# Fitting a nanobody to an aromatic and acidic surface

This site mixes greasy aromatic rings with acidic side chains, so a binder must cover the rings without leaving buried charges unpartnered. The target is a bacterial large polyvalent protein associated domain-containing protein, possibly a single domain of it. All structures and binding outcomes here are computed, not measured.

Target: MENNIVLSIRTKRRPDEVWYCREFWTGDSRDGLFLNGDGYHYFEMLGDGVVQKAFEYYENDEGEEKVTPTPELIGINWFEFFGFEDEELLENVLEHEFSYVEQLVKKS

Starting nanobody: QVQLQESGGGLVQAGGSLRLSCAASGNTRSVNVLGWYRQAPGKEREFVAAINRDGLTIYADSVKGRFTISRDNAKNTVYLQMNSLKPEDTAVYYCASWRHTYWGQGTQVTVSS

The two are predicted to dock like this:
Amino acid sequence: MENNIVLSIRTKRRPDEVWYCREFWTGDSRDGLFLNGDGYHYFEMLGDGVVQKAFEYYENDEGEEKVTPTPELIGINWFEFFGFEDEELLENVLEHEFSYVEQLVKKS
Amino acid sequence: QVQLQESGGGLVQAGGSLRLSCAASGNTRSVNVLGWYRQAPGKEREFVAAINRDGLTIYADSVKGRFTISRDNAKNTVYLQMNSLKPEDTAVYYCASWRHTYWGQGTQVTVSS
Repeated sequence: MENNIVLSIRTKRRPDEVWYCREFWTGDSRDGLFLNGDGYHYFEMLGDGVVQKAFEYYENDEGEEKVTPTPELIGINWFEFFGFEDEELLENVLEHEFSYVEQLVKKS
Repeated sequence: QVQLQESGGGLVQAGGSLRLSCAASGNTRSVNVLGWYRQAPGKEREFVAAINRDGLTIYADSVKGRFTISRDNAKNTVYLQMNSLKPEDTAVYYCASWRHTYWGQGTQVTVSS
């Protein structure tokens, strides 16, 4: 409770607010089919930084897209685990961008 | 730059235990999160466990309750205690840093039935 309020002030959001962000992600896809692509790790978070959903996003030079869920991060407070100094790596995204990425998970 | 070296792999019977080590060297003060991934033949690499500098841990569901990740910051070493091993745990286990994509060479774990 108190920790959520302190973290919300740090993030400048209400504790129960839902927001969407991403960070640049340069790794290969886990199946090895999307190599050397520019990618992002997408998050849905509460205002205090607790991760609600997380997806690795990859795109190759031909415009093919791959999305892989990262369920191990669900329930983790991103700022406590990765540190507040890494906040600058997070880029806000619009809900419809996040929803597009989430929909790609269901396309197999 | 950071170098990661795994050790502790081997052959073990199902139900047995192994302890993997990952020794970090180089500019290790800049590395917060270290973790373990594994890759079995013909399968994609999968997340196993990670630990940050403060000792907070996360685990893949498939290993919760059986594996324990720990860290000795004084030795710049991360450990993976693997108990109740199953044949499906057979894989090459890699130590890795989060985001910086430093990877060790891998250590083979083989669990016989």

Numbering is sequential along each chain, not by an antibody scheme. Mutations are always in the binder, and each mutant is built from and compared with the reference, the best design so far.

## Mutant 1

Problem: Does N52D/I58V strengthen, weaken or preserve predicted binding?

Solution: It weakens it greatly. In the reference's CDR2, Asn52 lies against target Phe81 and hydrogen-bonds to its backbone, while Ile58 covers target Ile76 and Phe81. The mutant has no reliable pose, and neither mutation can be blamed alone.

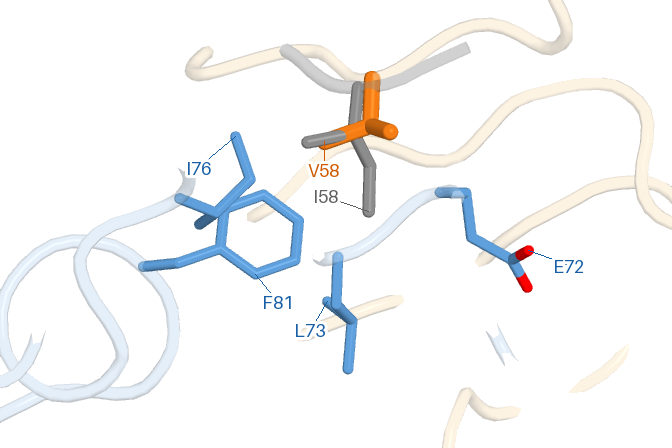
I58V beside target Glu72, Leu73, Ile76 and Phe81, with the old side chain gray, the new orange and the target blue. Only one of the repeated predictions is pictured each time, with dashes for its possible hydrogen bonds; the text counts only contacts that most of the models share.

## Mutant 2

Problem: Does N52Y gain or lose predicted affinity?

Solution: It loses heavily. Tyrosine reaches target Phe81 and Phe82 but gives up the backbone hydrogen bond. New contacts elsewhere, with target Asp28 and Asp31, do not compensate, suggesting that the small amide matters more than added surface.

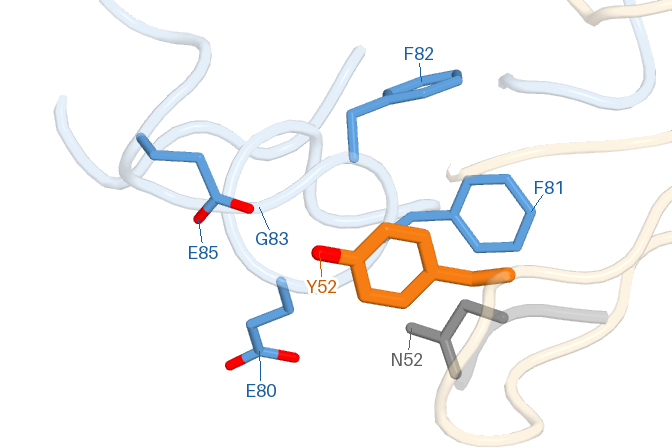
N52Y near target Glu80, Phe81 and Phe82.

## Mutant 3

Problem: Is N32Y/H100R predicted to be a stronger binder?

Solution: Yes, stronger, and it becomes the reference. In CDR1, Tyr32 replaces a hydrogen bond to target Phe82's backbone with nonpolar contact. In CDR3, His100 has no steady partner, whereas Arg100 lies along target Trp25, Ser29 and Arg30, forms a salt bridge with Glu56, and hydrogen-bonds to Tyr58 and the Asp28 backbone. These plausibly outweigh repulsion from target Arg30, though neither mutation is tested alone.

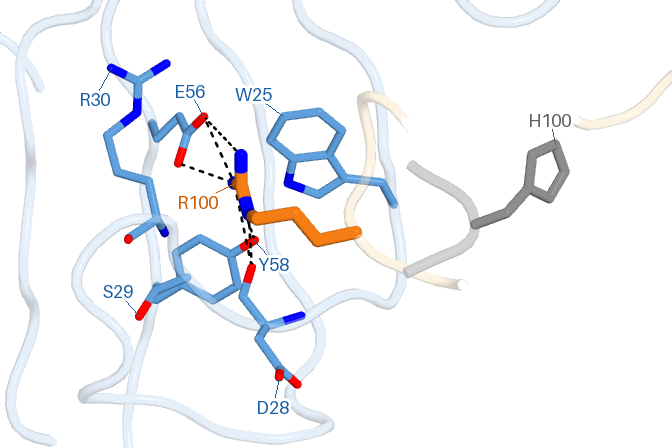
H100R among target Trp25, Asp28, Arg30, Glu56 and Tyr58, with the old binder overlaid on the new pose.

## Mutant 4

Problem: Is N52K/R99T expected to bind more tightly or more loosely?

Solution: Far more loosely. It removes Asn52's hydrogen bonds to the target backbone at Glu80 and Phe81, and CDR3 Arg99's salt bridges to target Glu23 and Asp86. No dependable pose emerges, and either loss could be responsible.

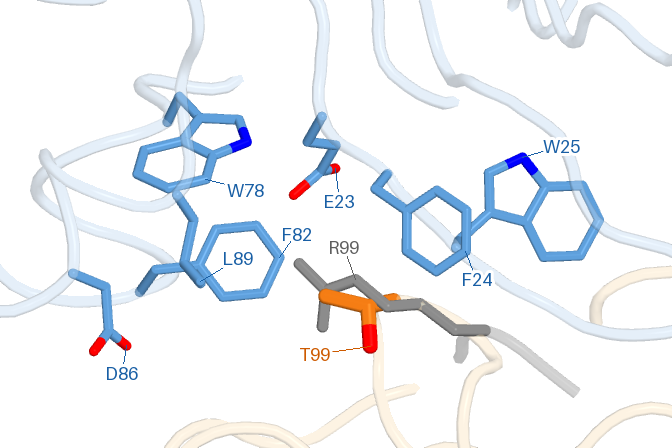
R99T near target Glu23, Trp25 and Asp86.

## Mutant 5

Problem: What is your best estimate of V33E's effect on binding?

Solution: Preserved, by this estimate, so the reference stays. Like valine, this CDR1 glutamate rests on target Phe81 and Phe82, presumably through its methylene groups. Its charge nears target Asp86, a cost perhaps offset by a new salt bridge from binder Arg53 to target Glu85.

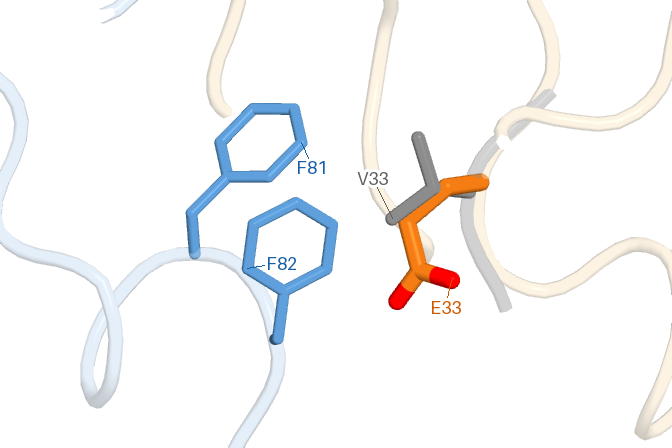
V33E against target Phe81 and Phe82.

## Mutant 6

Problem: Does I58V gain or lose predicted affinity?

Solution: It gains, and is carried forward. Valine keeps isoleucine's contacts with target Glu72, Ile76 and Phe81, so local contacts do not explain the gain. A small shift may help, since binder Arg29 and Tyr37 now touch target Glu85 and Arg30, respectively. In hindsight, N52D looks the likelier culprit in mutant 1, although the background differs.

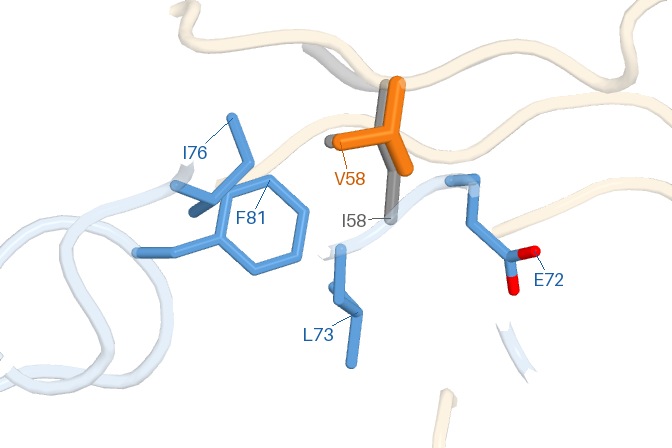
I58V beside target Glu72, Ile76 and Phe81.

## Mutant 7

Problem: Is T57S a stronger binder in the prediction?

Solution: No, equivalent, and it is not kept. Thr57 in CDR2 only grazes target Ile76 and Phe81, and serine still grazes Phe81, so the missing methyl seems unimportant.

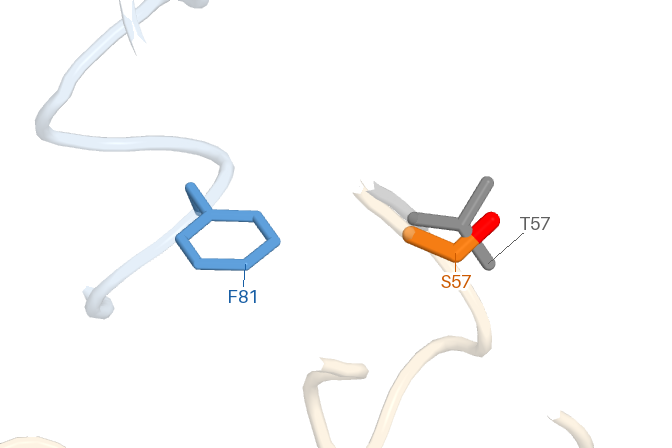
T57S near target Phe81.

## Mutant 8

Problem: Is R29E modelled as a tighter or a looser binder?

Solution: Neither; predicted affinity roughly matches the reference, which stays. In CDR1, Arg29 contacts target Glu85 and forms a salt bridge with Asp86, while glutamate finds no steady partner. Binder Arg99 also loses its bridge to target Asp86, so pairing with this acid appears dispensable.

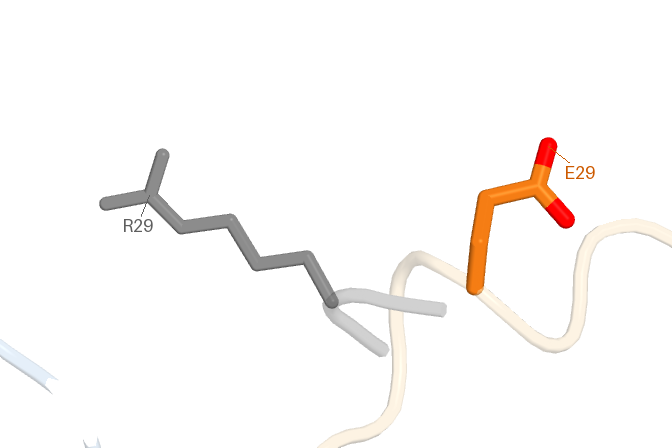
R29E, with the old binder overlaid on the new pose and no target residue close enough to draw.

## Mutant 9

Problem: Would you expect L56I/T57V/V58Y to strengthen, weaken or preserve binding?

Solution: It weakens it sharply, by this estimate. In the reference, Leu56 leans on target Glu80 and Phe81, Thr57 is peripheral, and Val58 meets target Glu72, Ile76 and Phe81. The mutant cannot be placed with confidence. Tyrosine may crowd this patch, but the three effects are inseparable.

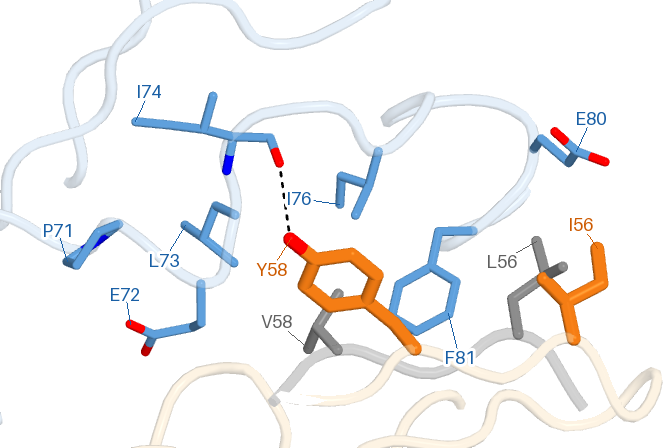
V58Y and L56I near target Glu72, Ile76, Glu80 and Phe81.

## Mutant 10

Problem: Does Y32R/R99K/R100E gain or lose computed affinity?

Solution: It loses a great deal. Arg32 leaves target Phe82 and Gly83 to pair with Glu85 and Asp86. Lys99 keeps target Glu23 and Trp25 but loses Asp86. Glu100 abandons arginine's whole network and merely brushes target Thr26. An acid is a poor match for target Glu56, making R100E the leading, unproven suspect.

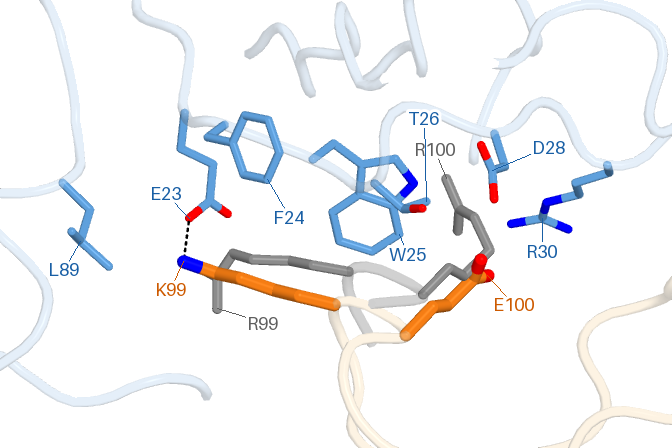
R99K and R100E near target Glu23, Trp25, Thr26, Asp28 and Arg30.

## Mutant 11

Problem: Is Y32D/T57A predicted to be stronger than the reference?

Solution: No, about equal, so the reference stands. Asp32 drops tyrosine's contacts with target Phe82 and Gly83, and Ala57 still skims target Phe81. The ring at binder position 32 appears optional, which points toward Arg100 as the source of mutant 3's gain.

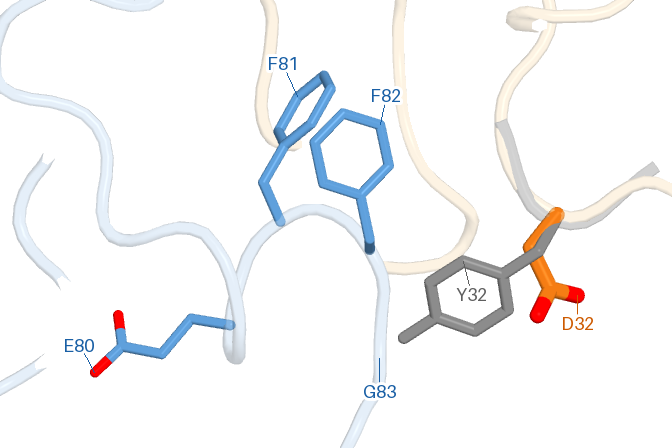
Y32D near target Phe81, Phe82 and Gly83.

## Mutant 12

Problem: Is D54Q/W98F expected to bind more tightly or more loosely?

Solution: Neither, by this estimate, and it is set aside. Position 54 in CDR2 makes no steady contact with either side chain. In CDR3, Phe98 loses tryptophan's contact with target Glu72 but keeps Trp25, Leu73 and Phe82, so a smaller ring apparently suffices.

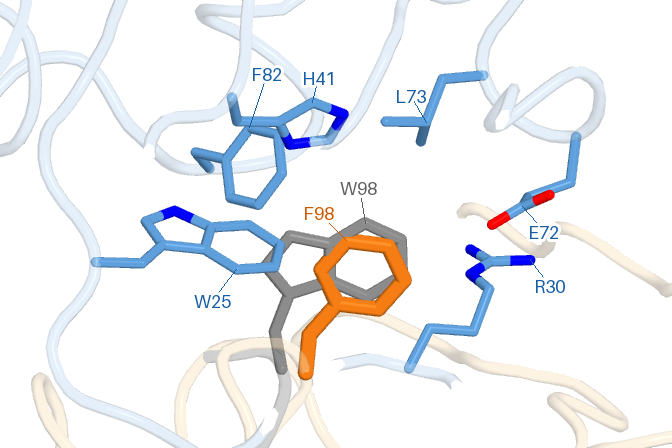
W98F among target Trp25, Glu72, Leu73 and Phe82.

## Mutant 13

Problem: Does V33A strengthen, weaken or preserve modelled binding?

Solution: It weakens it greatly. Valine covers target Phe81 and Phe82, whereas alanine scarcely reaches Phe81. Since glutamate is tolerated here, the requirement seems to be enough side chain to touch both rings.

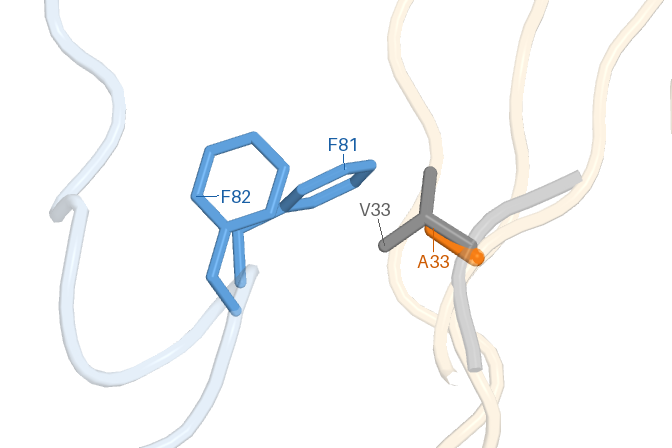
V33A beside target Phe81 and Phe82.

## Mutant 14

Problem: On the present reference, does N52Y gain or lose predicted affinity?

Solution: It loses heavily again, this time without a trustworthy pose. Asn52's hydrogen bonds to the target backbone at Glu80 and Phe81 probably depend on a compact amide, which tyrosine cannot mimic.

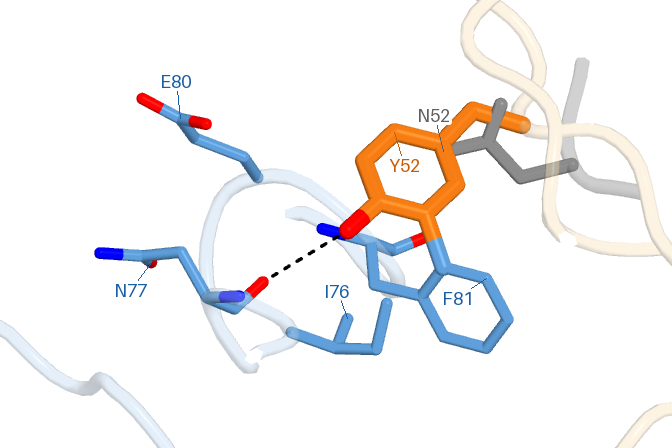
N52Y near target Ile76, Asn77, Glu80 and Phe81.

## Mutant 15

Problem: Is Y32N/V58I/W98Y predicted to be a stronger binder?

Solution: Yes, stronger, and it becomes the reference. Two mutations restore starting residues: Asn32 trades ring contacts for hydrogen bonds to the target backbone at Phe81 and Phe82, and Ile58 touches the same residues as valine. Tyr98 keeps target Trp25, Leu73 and Phe82 and adds hydrogen bonds to Arg30 and Glu72. Its hydroxyl, which phenylalanine lacks, is a plausible contributor, but the gain belongs to the trio.

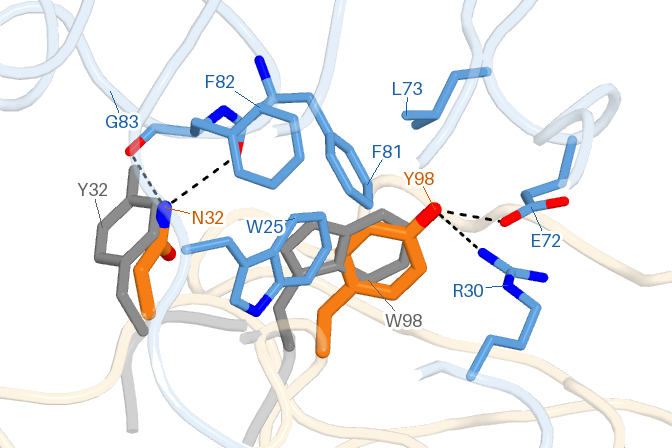
W98Y and Y32N among target Trp25, Arg30, Glu72, Phe81 and Phe82.

## Mutant 16

Problem: Is I58F a tighter or a looser binder in the prediction?

Solution: Much looser. Phenylalanine still touches target Glu72, Ile76 and Phe81, so the contacts alone give no explanation. The ring may be too bulky, consistent with the result for Tyr58 in mutant 9.

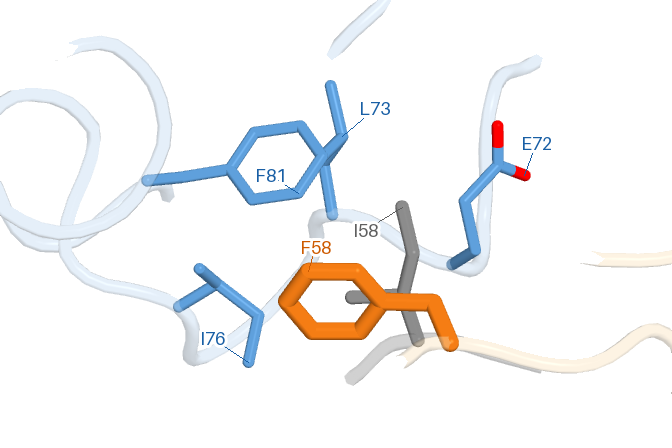
I58F beside target Glu72, Ile76 and Phe81.

## Mutant 17

Problem: What is your best estimate of T28V/I58L/R100G's effect on binding?

Solution: Greatly weakened, by this estimate. Position 28 in CDR1 has no steady contact before or after. Leu58 keeps only target Phe81, and Gly100 forfeits arginine's network, just brushing target Thr26. Framework Arg45 also rearranges its bonds to the target backbone. Either I58L or R100G could account for the loss.

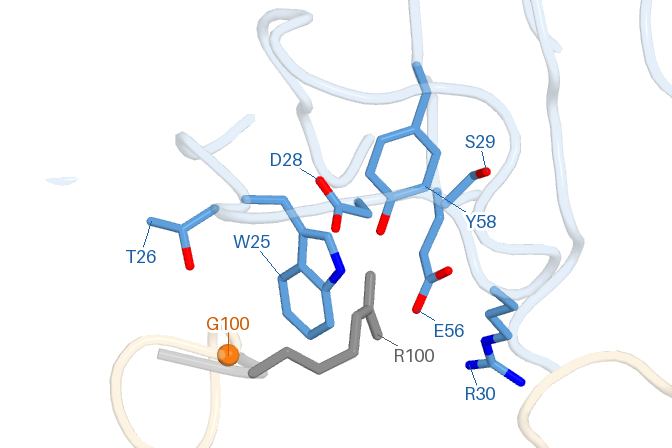
R100G near target Trp25, Thr26, Asp28, Glu56 and Tyr58.

## What this target wants

The best design is mutant 15, predicted to bind far better than the start, with a confidently modelled interface. Its only net changes are W98Y and H100R.

Final nanobody: QVQLQESGGGLVQAGGSLRLSCAASGNTRSVNVLGWYRQAPGKEREFVAAINRDGLTIYADSVKGRFTISRDNAKNTVYLQMNSLKPEDTAVYYCASYRRTYWGQGTQVTVSS

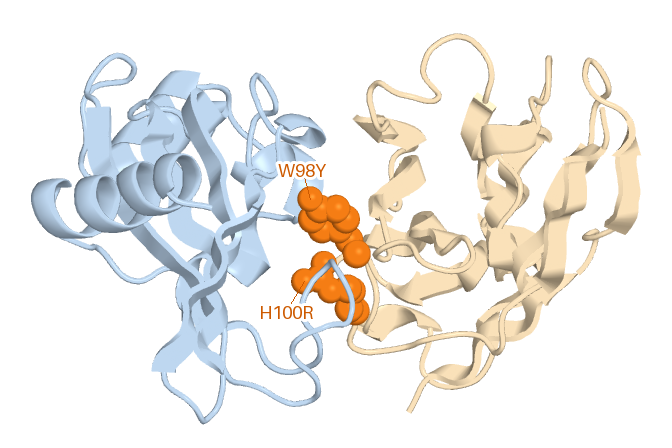
The final complex, with the target pale blue, the binder pale orange and side chains that differ from the start as orange spheres.

Around target Phe81 and Phe82, the predictions favor close-fitting binder residues: Asn52 to bond with the backbone, valine or glutamate at 33 to reach both rings, and valine or isoleucine at 58. Leu56 also covers this patch, though it is never varied alone.

Near target Trp25, they favor an aromatic at binder position 98, with tyrosine also satisfying target Arg30 and Glu72. Binder Arg99 and Arg100 pair with target Glu23 and Glu56, respectively, though their evidence comes from combined mutations. Framework Glu44, Arg45 and Phe47 extend the interface, untested. Binder positions 29, 32, 54 and 57 look more permissive.

The predictions argue against replacing the binder's Asn52, shrinking position 33 to alanine, putting a ring at 58 and, less conclusively, removing either CDR3 arginine.